The target is the type IV secretion system putative lipoprotein VirB7 from Cytophagales.

Target sequence: MKRILYILFFAAILSSCSKPEDAATIQNLNKEFISAWNNNDPDKVISYLAEDVQFLQGETHFSGKAEVADKWVKDTYTTIGDLKTNVVSTGADNAIAYEAGTFSVDVLPSGPDQLRGMGEGNFILLWKKSDNGEWKLSYAQLEGLPVQVKN

Starting nanobody, numbered sequentially along the chain: QVQLQESGGGLVQAGGSLRLSCAASGGTSSIGSMGWFRQAPGKEREFVAASARDAIPKYYADSVRGRFTISRDNAKNTVYLEMNSLKPEDTAVYYCAATRPDTRIVDKPEAYAFWGQGTQVTVSS

In silico complex, binder last:
């Protein structure tokens, strides 16, 4: 009788650890997150942020939803367009998931005298599942691409 | 005082490549965007490329887009210009320049507070 209980408990743990739908869910979340940027929808972007989200870009570090929303999302959403990503690494379990790769953007002029630019870099987006089962963005890092120098 | 020092100019055949460097000294807090201008004989100084302080936004003149790549190493306060598929029309004196912080216009010489002495690039047929 007690052996059957241990087997069922073991099977439940293993079943919980192998959920491919969590990886597909994160791919859809990242796609929707990118779409919110491209649709110029900062409220939608902010809705994905965890309360304790961390943002890193070079020496810049923003901590917590209020600061990340204000200093990254609101300061940036009108300055970029045509955000594209190329995922080179992804992983998920039932608690944490990530996508990492390269990105490109158009850098939009904010006035008639400003030049249209381009941005390219590497990214990582780390998601955590909250206690209520919602995935929230917990960590984001952006870095510019270095030029390959041969001399 | 901020000083900019170019290097890497020279003579190259058409279709060739060249890499320019520009090292800044005199404190990073006084420098916003860094970039390159060029001036051919008898022509006005023209914008080539610029890199924003955080190194992600980059700007190119239409004449060099796809052939030239700008990059920036903030640990060394240095900007680079990788020039590929060079044409005789690229022959000019190349000037490194830098803006003050919070300068948003990058393609006008008037926006730049600091200038290098220039380095000659000559592309032969």
């Amino acid at each position: 009788m007690k052996r059957i209980l241990y087997i069922l408990f073991f099977a439940a743990i293993l079943s919980s650890c192998s959920k491919p739908e969590d990886a597909a869910t994160i791919q859809n979340l990242n796609k929707e997150f990118i779409s919110a940027w491209n649709n110029n929808d900062p409220d939608k972007v902010i809705s994905y942020l965890a309360e304790d989200v961390q943002f890193l870009q070079g020496e810049t570090h923003f901590s917590g939803k209020a600061e990340v929303a204000d200093k990254w999302v609101k300061d940036t959403y009108t300055t970029i367009g045509d955000l594209k990503t190329n995922v080179v690494s992804t992983g998920a379990d039932n608690a944490i998931a990530y996508e990492a790769g390269t990105f490109s953007v158009d850098v939009l002029p904010s006035g008639p005298d400003q030049l249209r630019g381009m941005g390219e870099g590497n990214f990582i987006l780390l998601w955590k599942k909250s206690d209520n089962g919602e995935w929230k963005l917990s960590y984001a890092q952006l870095e510019g691409l270095p030029v390959q120098v041969k001399n | 005082q901020v000083q900019l020092q170019e290097s890497g100019g020279g003579l190259v055949q058409a279709g060739g490549s060249l890499r320019l460097s520009c090292a800044a000294s005199g404190g990073t807090s006084s420098i916003g965007s860094m970039g390159w201008f060029r001036q051919a004989p008898g022509k006005e100084r023209e914008f080539v490329a610029a890199s924003a302080r955080d190194a992600i936004p980059k700007y190119y003149a239409d004449s060099v887009r796809g052939r030239f790549t700008i990059s920036r190493d903030n640990a060394k306060n240095t900007v680079y210009l990788e020039m590929n598929s060079l044409k005789p029309e690229d022959t000019a004196v190349y000037y490194c320049a830098a803006t003050r912080p919070d300068t948003r216009i990058v393609d006008k010489p008037e926006a730049y507070a600091f200038w290098g002495q220039g380095t000659q690039v000559t592309v032969s047929s």

All the structures and effects on binding described here came from computer prediction, and none was measured in a laboratory.

The first step made three replacements in the binder's CDR2, Arg53→Ser, Ala55→Ser and Lys58→Arg, and the variant ranked about level with the start. Arg53 had held no steady contact, Ala55 had only grazed the target's Gly144, and Lys58 had formed a backbone-to-backbone hydrogen bond with the target's Met118. The variant could not be placed reliably, so its contacts were unknown. The starting design remained the parent sequence, the best so far and the basis for the next step.

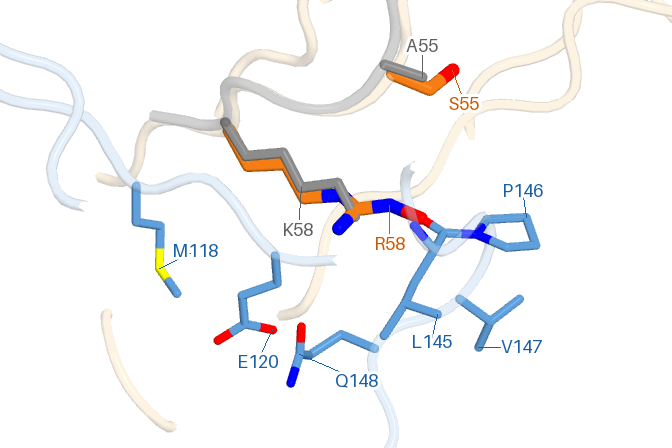
Lys58→Arg and Ala55→Ser near the target's Met118, Glu120 and Leu145, with old side chains in gray, new ones in orange and target residues in blue. Only one of the repeated predictions is pictured each time, with dashes for its possible hydrogen bonds; a bond that most other predictions lack is treated as absent in the text.

Next came Lys58→Trp alone, which ranked worse and was dropped. A backbone bond like the one to the target's Met118 needs no particular side chain, but a bulky indole may have been hard to fit beside it. With no dependable pose, that remained a guess.

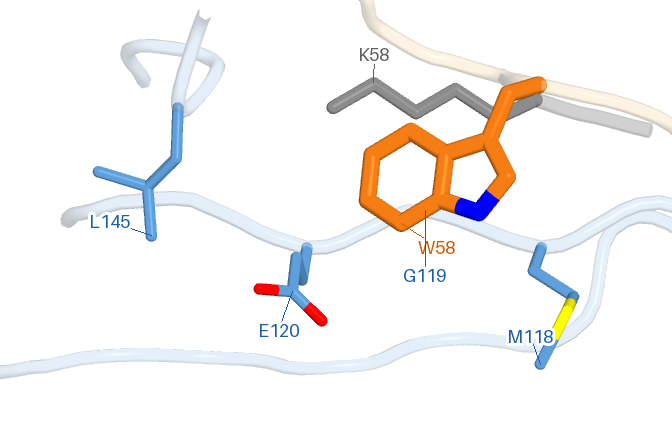
Lys58→Trp beside the target's Met118, Gly119 and Glu120.

The following step combined Ala55→Ser and Pro57→Gln in CDR2 with Ile105→Met in CDR3, and this design was predicted to bind far more tightly. Ser55 still only brushed the target's Gly144, and the binder's Gln57 lay against Val107 as the proline had. Met105 reached the target's Asp113 as well as Gln114. Meanwhile, the binder's Ile56 gained a backbone-to-backbone hydrogen bond with the target's Glu120, and Lys58 a salt bridge to the same residue. Removing the rigid proline may have let CDR2 settle along the target's strand, although no single replacement could be credited. All three entered the parent sequence.

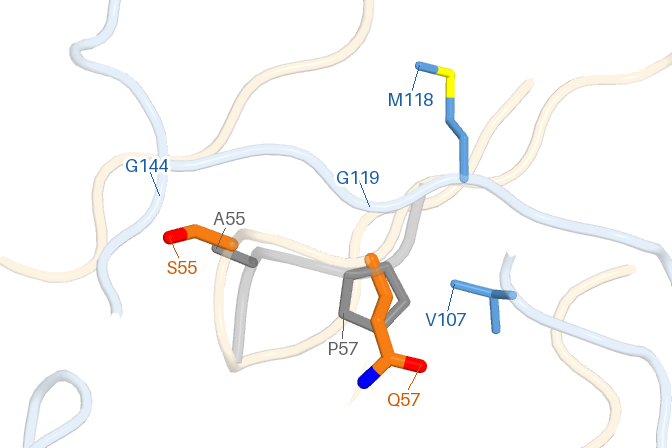
Pro57→Gln and Ala55→Ser with the target's Val107, Met118, Gly119 and Gly144.

Asp54→Tyr and Tyr59→Arg in CDR2, made together with Arg104→Thr in CDR3, ranked far lower and were discarded. Asp54 and Arg104 had made only glancing contact, whereas Tyr59 had rested on the target's Val107, Leu115, Arg116 and Gly117. Trading that ring for a flexible, charged chain was a plausible cause, but the replacements came together and gave no reliable pose.

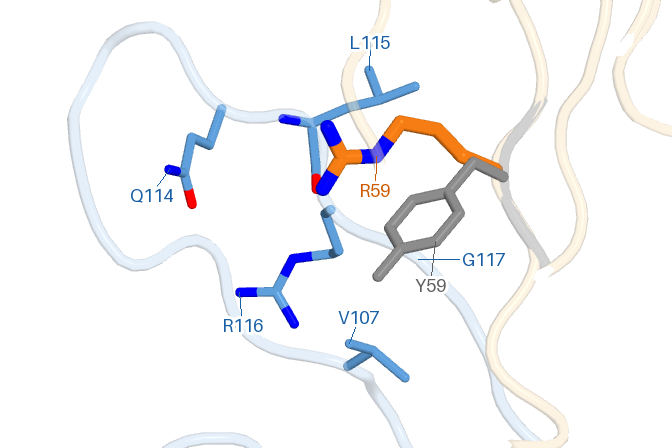
Tyr59→Arg, laid onto the parent's pose, near the target's Val107 and Leu115 to Gly117.

Another trio, Ile56→Tyr, Gln57→Met and Met105→Tyr, also ranked far worse, leaving the parent sequence unchanged. The binder's Ile56 had nestled among the target's Gln57, Phe103, Gly119, Glu120, Leu142 and Glu143, where a tyrosine might not fit. The contacts of the binder's Gln57 and Met105 were also at stake, and the variant's placement was too uncertain to apportion blame.

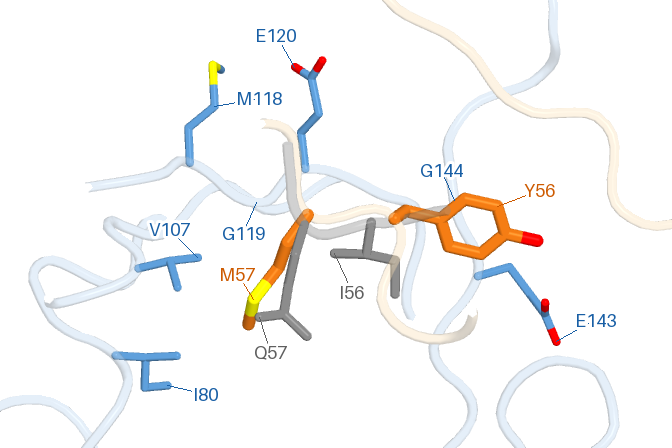
Ile56→Tyr and Gln57→Met, laid onto the parent's pose, near the target's Val107 and Met118 to Glu120.

With Asp107→Gln in CDR3, the binder was predicted to bind more tightly. The glutamine kept the aspartate's contact with the target's Leu115 and added a hydrogen bond to the backbone of Asp113. A longer, neutral side chain that can donate a hydrogen bond probably suited this acidic spot better than another negative charge. Elsewhere, the binder's framework Arg19 gained a hydrogen bond to the backbone of the target's Gln148, while Met105 lost its packing against Gln114. The replacement was carried forward.

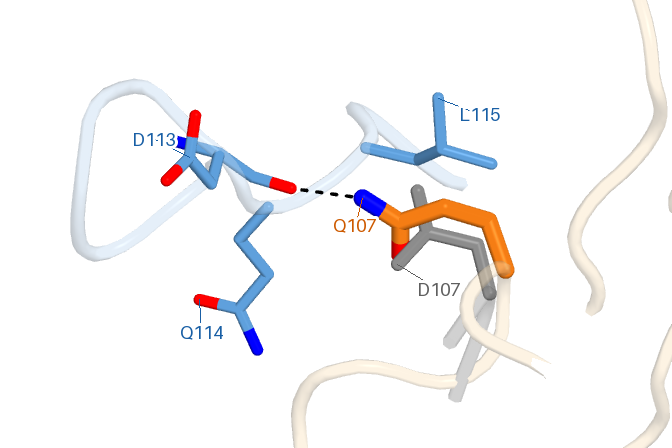
Asp107→Gln beside the target's Asp113, Gln114 and Leu115.

Pro101→Glu, also in CDR3, ranked higher again and joined the parent sequence. Neither residue touched the target steadily. However, the binder's Arg104 now formed hydrogen bonds with the target's Gln114 and the backbones of Leu108 and Leu115, while Tyr59 lost contact with Arg116. The effect appeared indirect, perhaps because a loop freed of its proline could present the arginine better.

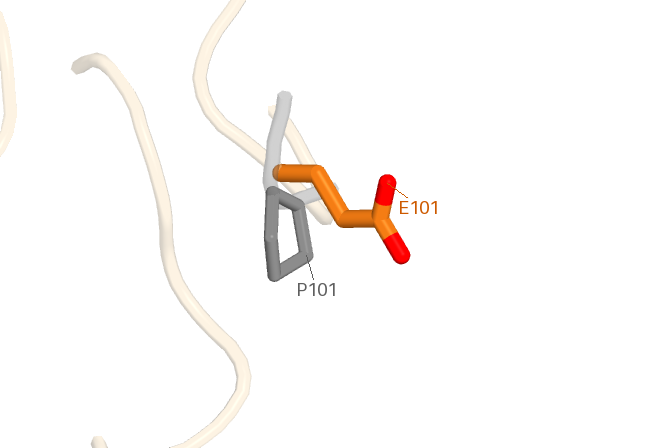
Pro101→Glu, with no target residue near enough to be drawn.

The next step, Arg104→Lys, ranked lower and was not kept. Lysine preserved the charge, the bond to the backbone of the target's Leu108 and the packing against Gln114. But the hydrogen bond to Gln114 disappeared, and the link to Leu115 now ran through the binder's backbone. Arginine's broad guanidinium group can engage several partners at once, which a lysine amine apparently could not match.

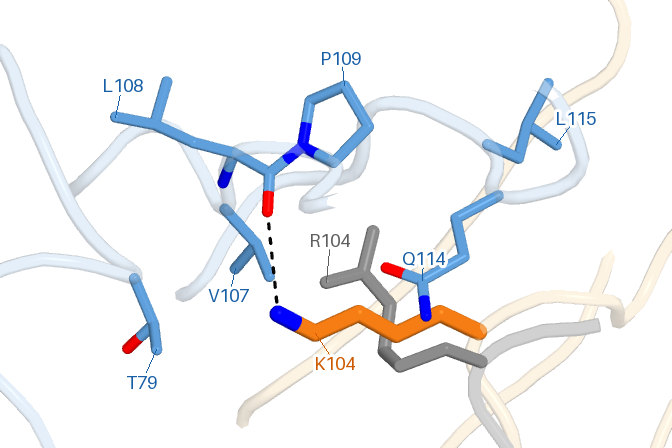
Arg104→Lys among the target's Leu108, Gln114 and Leu115.

Back in CDR2, Ile56→Leu was predicted to bind far more weakly and was rejected. Leucine lay only against the target's Gly144, giving up isoleucine's whole pocket and the backbone bond to Glu120. The binder's Arg19 and Tyr59 also lost their holds on the target's Gln148 and Val107. Since the two side chains are isomers, shape seemed to matter here beyond hydrophobicity.

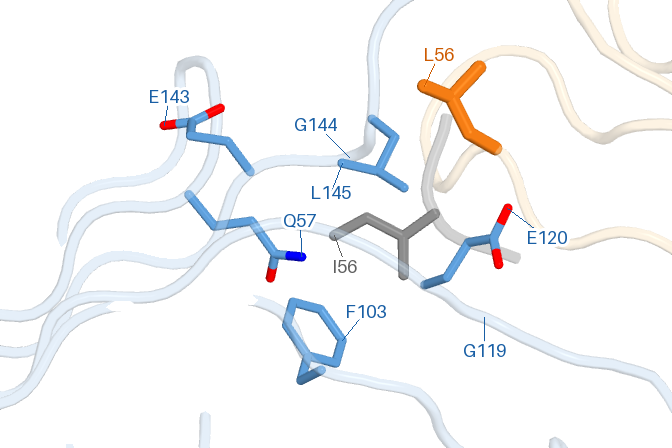
Ile56→Leu with the target's Gln57, Phe103, Glu120 and Gly144.

A variant carrying Gln57→Val, Arg104→Lys and Gln107→Asn ranked worse, so the parent sequence stood. Val57 packed against the target's Val107, which the glutamine by now only skimmed. Lys104 found the target's Ser110 but lacked arginine's hydrogen bonds to Gln114 and Leu115. The shorter Asn107 no longer bonded to the backbone of the target's Asp113, and the binder's Lys108 lost its salt bridge to that residue. Lysine at 104 had already ranked lower alone, so the part played by the other two was unclear.

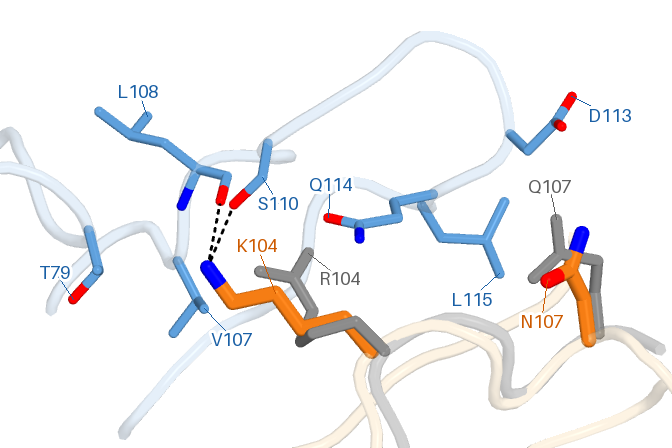
Arg104→Lys and Gln107→Asn near the target's Leu108, Ser110 and Asp113 to Leu115.

Ile56→Tyr, this time by itself, ranked far lower and was set aside. The tyrosine lay outside the pocket, against the target's Leu145 and Pro146, and the backbone bond to Glu120 was gone. Its ring was probably too large for the site, and this replacement could have been enough to explain the earlier trio's result.

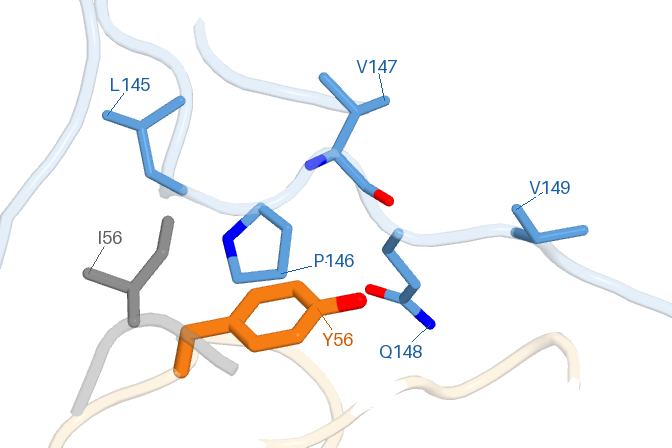
Ile56→Tyr, with the old binder laid onto the new pose, near the target's Leu145 to Val149.

For Ile56→Asn, the prediction was again much weaker binding, and the isoleucine stayed. Asparagine made only faint contact around the target's Gly119 and Gly144 and lost the backbone bond to Glu120. The binder's Arg19, Tyr59 and Tyr80 lost contacts too. A polar amide was presumably a poor partner for the target's Phe103 and Leu142.

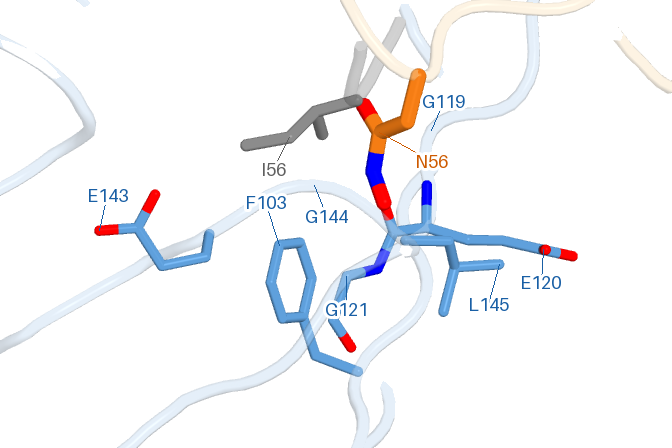
Ile56→Asn near the target's Phe103, Gly119, Glu120 and Gly144.

Lys58→Leu left the ranking essentially unchanged and was not adopted. Leucine gave up the salt bridge to the target's Glu120 but kept the backbone bond to Met118. This suggested that the salt bridge contributed little, and that tryptophan's trouble had been its bulk rather than the missing charge.

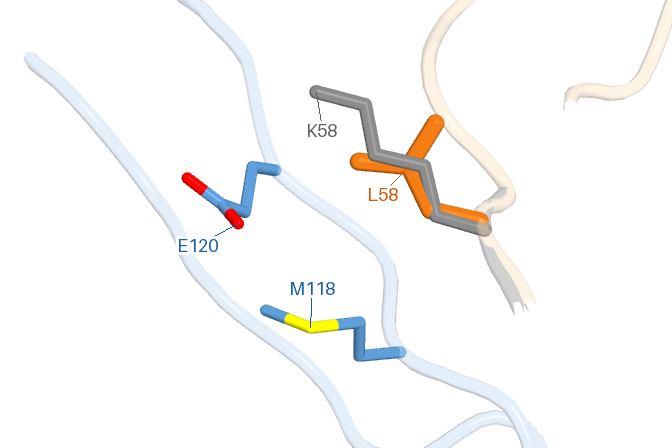
Lys58→Leu beside the target's Met118 and Glu120.

The step after that, Ile56→Phe, ranked far worse and was discarded. Phenylalanine kept the backbone bond to the target's Glu120 and still touched Gln57 and Phe103, but it lost Gly119, Leu142 and Glu143 while picking up Gly144. The backbone bond evidently could not make up for a side chain that fitted differently.

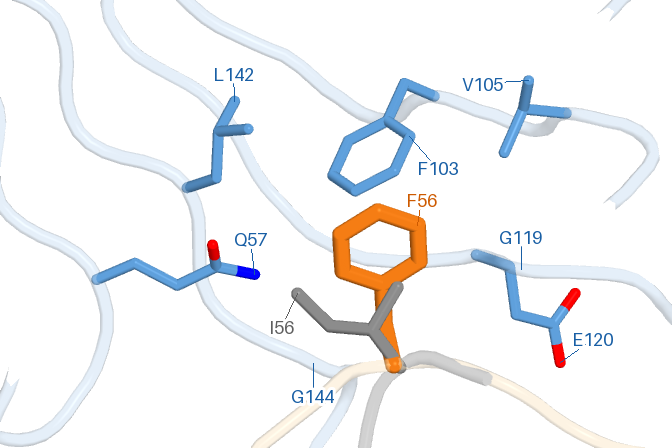
Ile56→Phe among the target's Gln57, Phe103, Glu120 and Leu142.

Tyr59→Asn was predicted to bind far more weakly, and the parent sequence was retained. The tyrosine had covered the target's Val107 and Gly117, whereas asparagine merely brushed Leu115 to Gly117. A broad ring can lie flat over the space a glycine leaves, which may explain why both this replacement and the earlier arginine variant fared poorly.

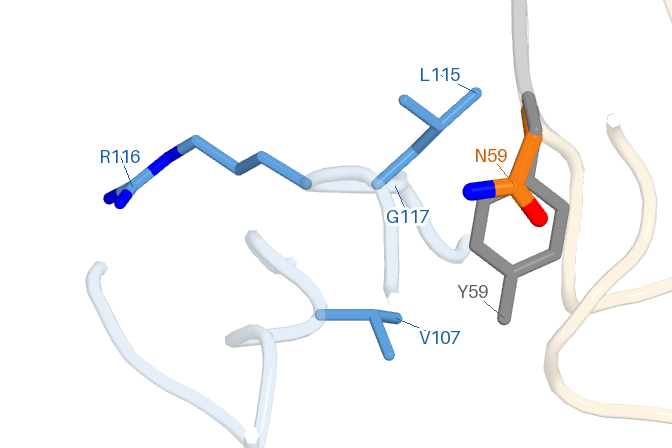
Tyr59→Asn near the target's Val107 and Leu115 to Gly117.

Ile56→Val ranked lower and was not kept, though the drop was smaller than for the other replacements there. Valine preserved the backbone bond to the target's Glu120 and the packing on Phe103 and Gly119, but no longer packed against Gln57, Leu142 or Glu143. Like isoleucine, it branches at the beta carbon and favors an extended backbone, so it probably had the shape for the pocket without the length to fill it.

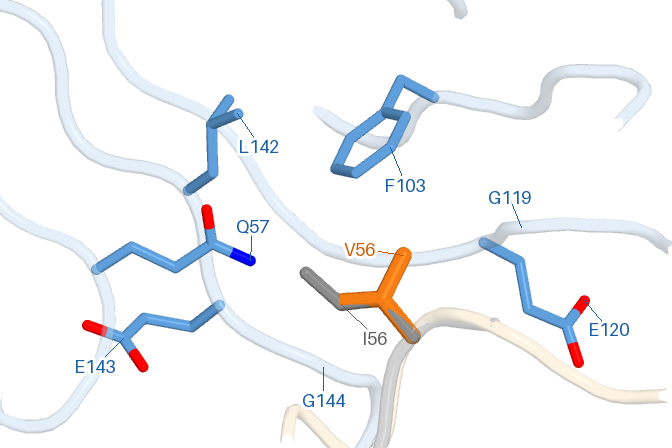
Ile56→Val among the target's Gln57, Phe103, Gly119 and Leu142.

The best design overall carried Ala55→Ser, Pro57→Gln, Pro101→Glu, Ile105→Met and Asp107→Gln. It ranked far better than the start, and its interface was predicted with confidence.

Final sequence: QVQLQESGGGLVQAGGSLRLSCAASGGTSSIGSMGWFRQAPGKEREFVAASARDSIQKYYADSVRGRFTISRDNAKNTVYLEMNSLKPEDTAVYYCAATREDTRMVQKPEAYAFWGQGTQVTVSS

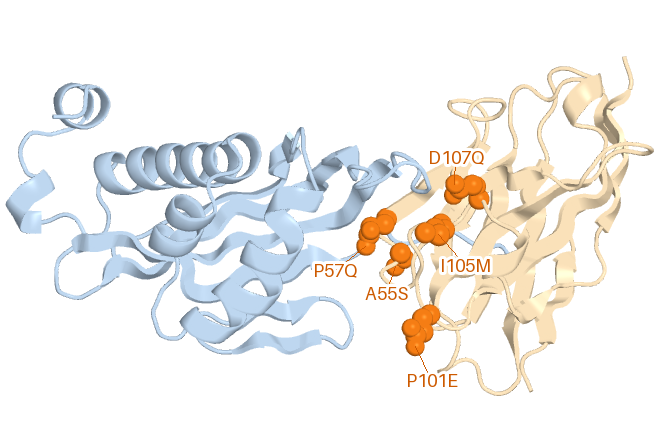
The final complex, with the target in pale blue, the binder in pale orange and the side chains that differ from the start as orange spheres.

Against this target, the predictions favored a CDR2 that paired its backbone with the target's Met118 and Glu120. Binder position 56 called for isoleucine in the pocket around the target's Phe103 and Leu142, and position 59 for a tyrosine ring over Val107 and Gly117. Position 58 accepted either lysine or leucine.

In CDR3, they favored arginine at 104 and glutamine at 107, both hydrogen bonding to the target's loop from Leu108 to Leu115. Glutamate was preferred to proline at 101, while Ser55, Gln57 and Met105 were supported only as a group. The binder's framework completed the modelled interface, with Phe47 on the target's Leu115, Tyr60 on Met118, Asp73 and Tyr80 on Val147, and Arg19 bonded to Gln148.

The predictions argued against tryptophan at 58, lysine at 104 and a small polar residue at 59. Most consistently, they argued against replacing Ile56, whether with a ring, a polar group or even a close aliphatic relative.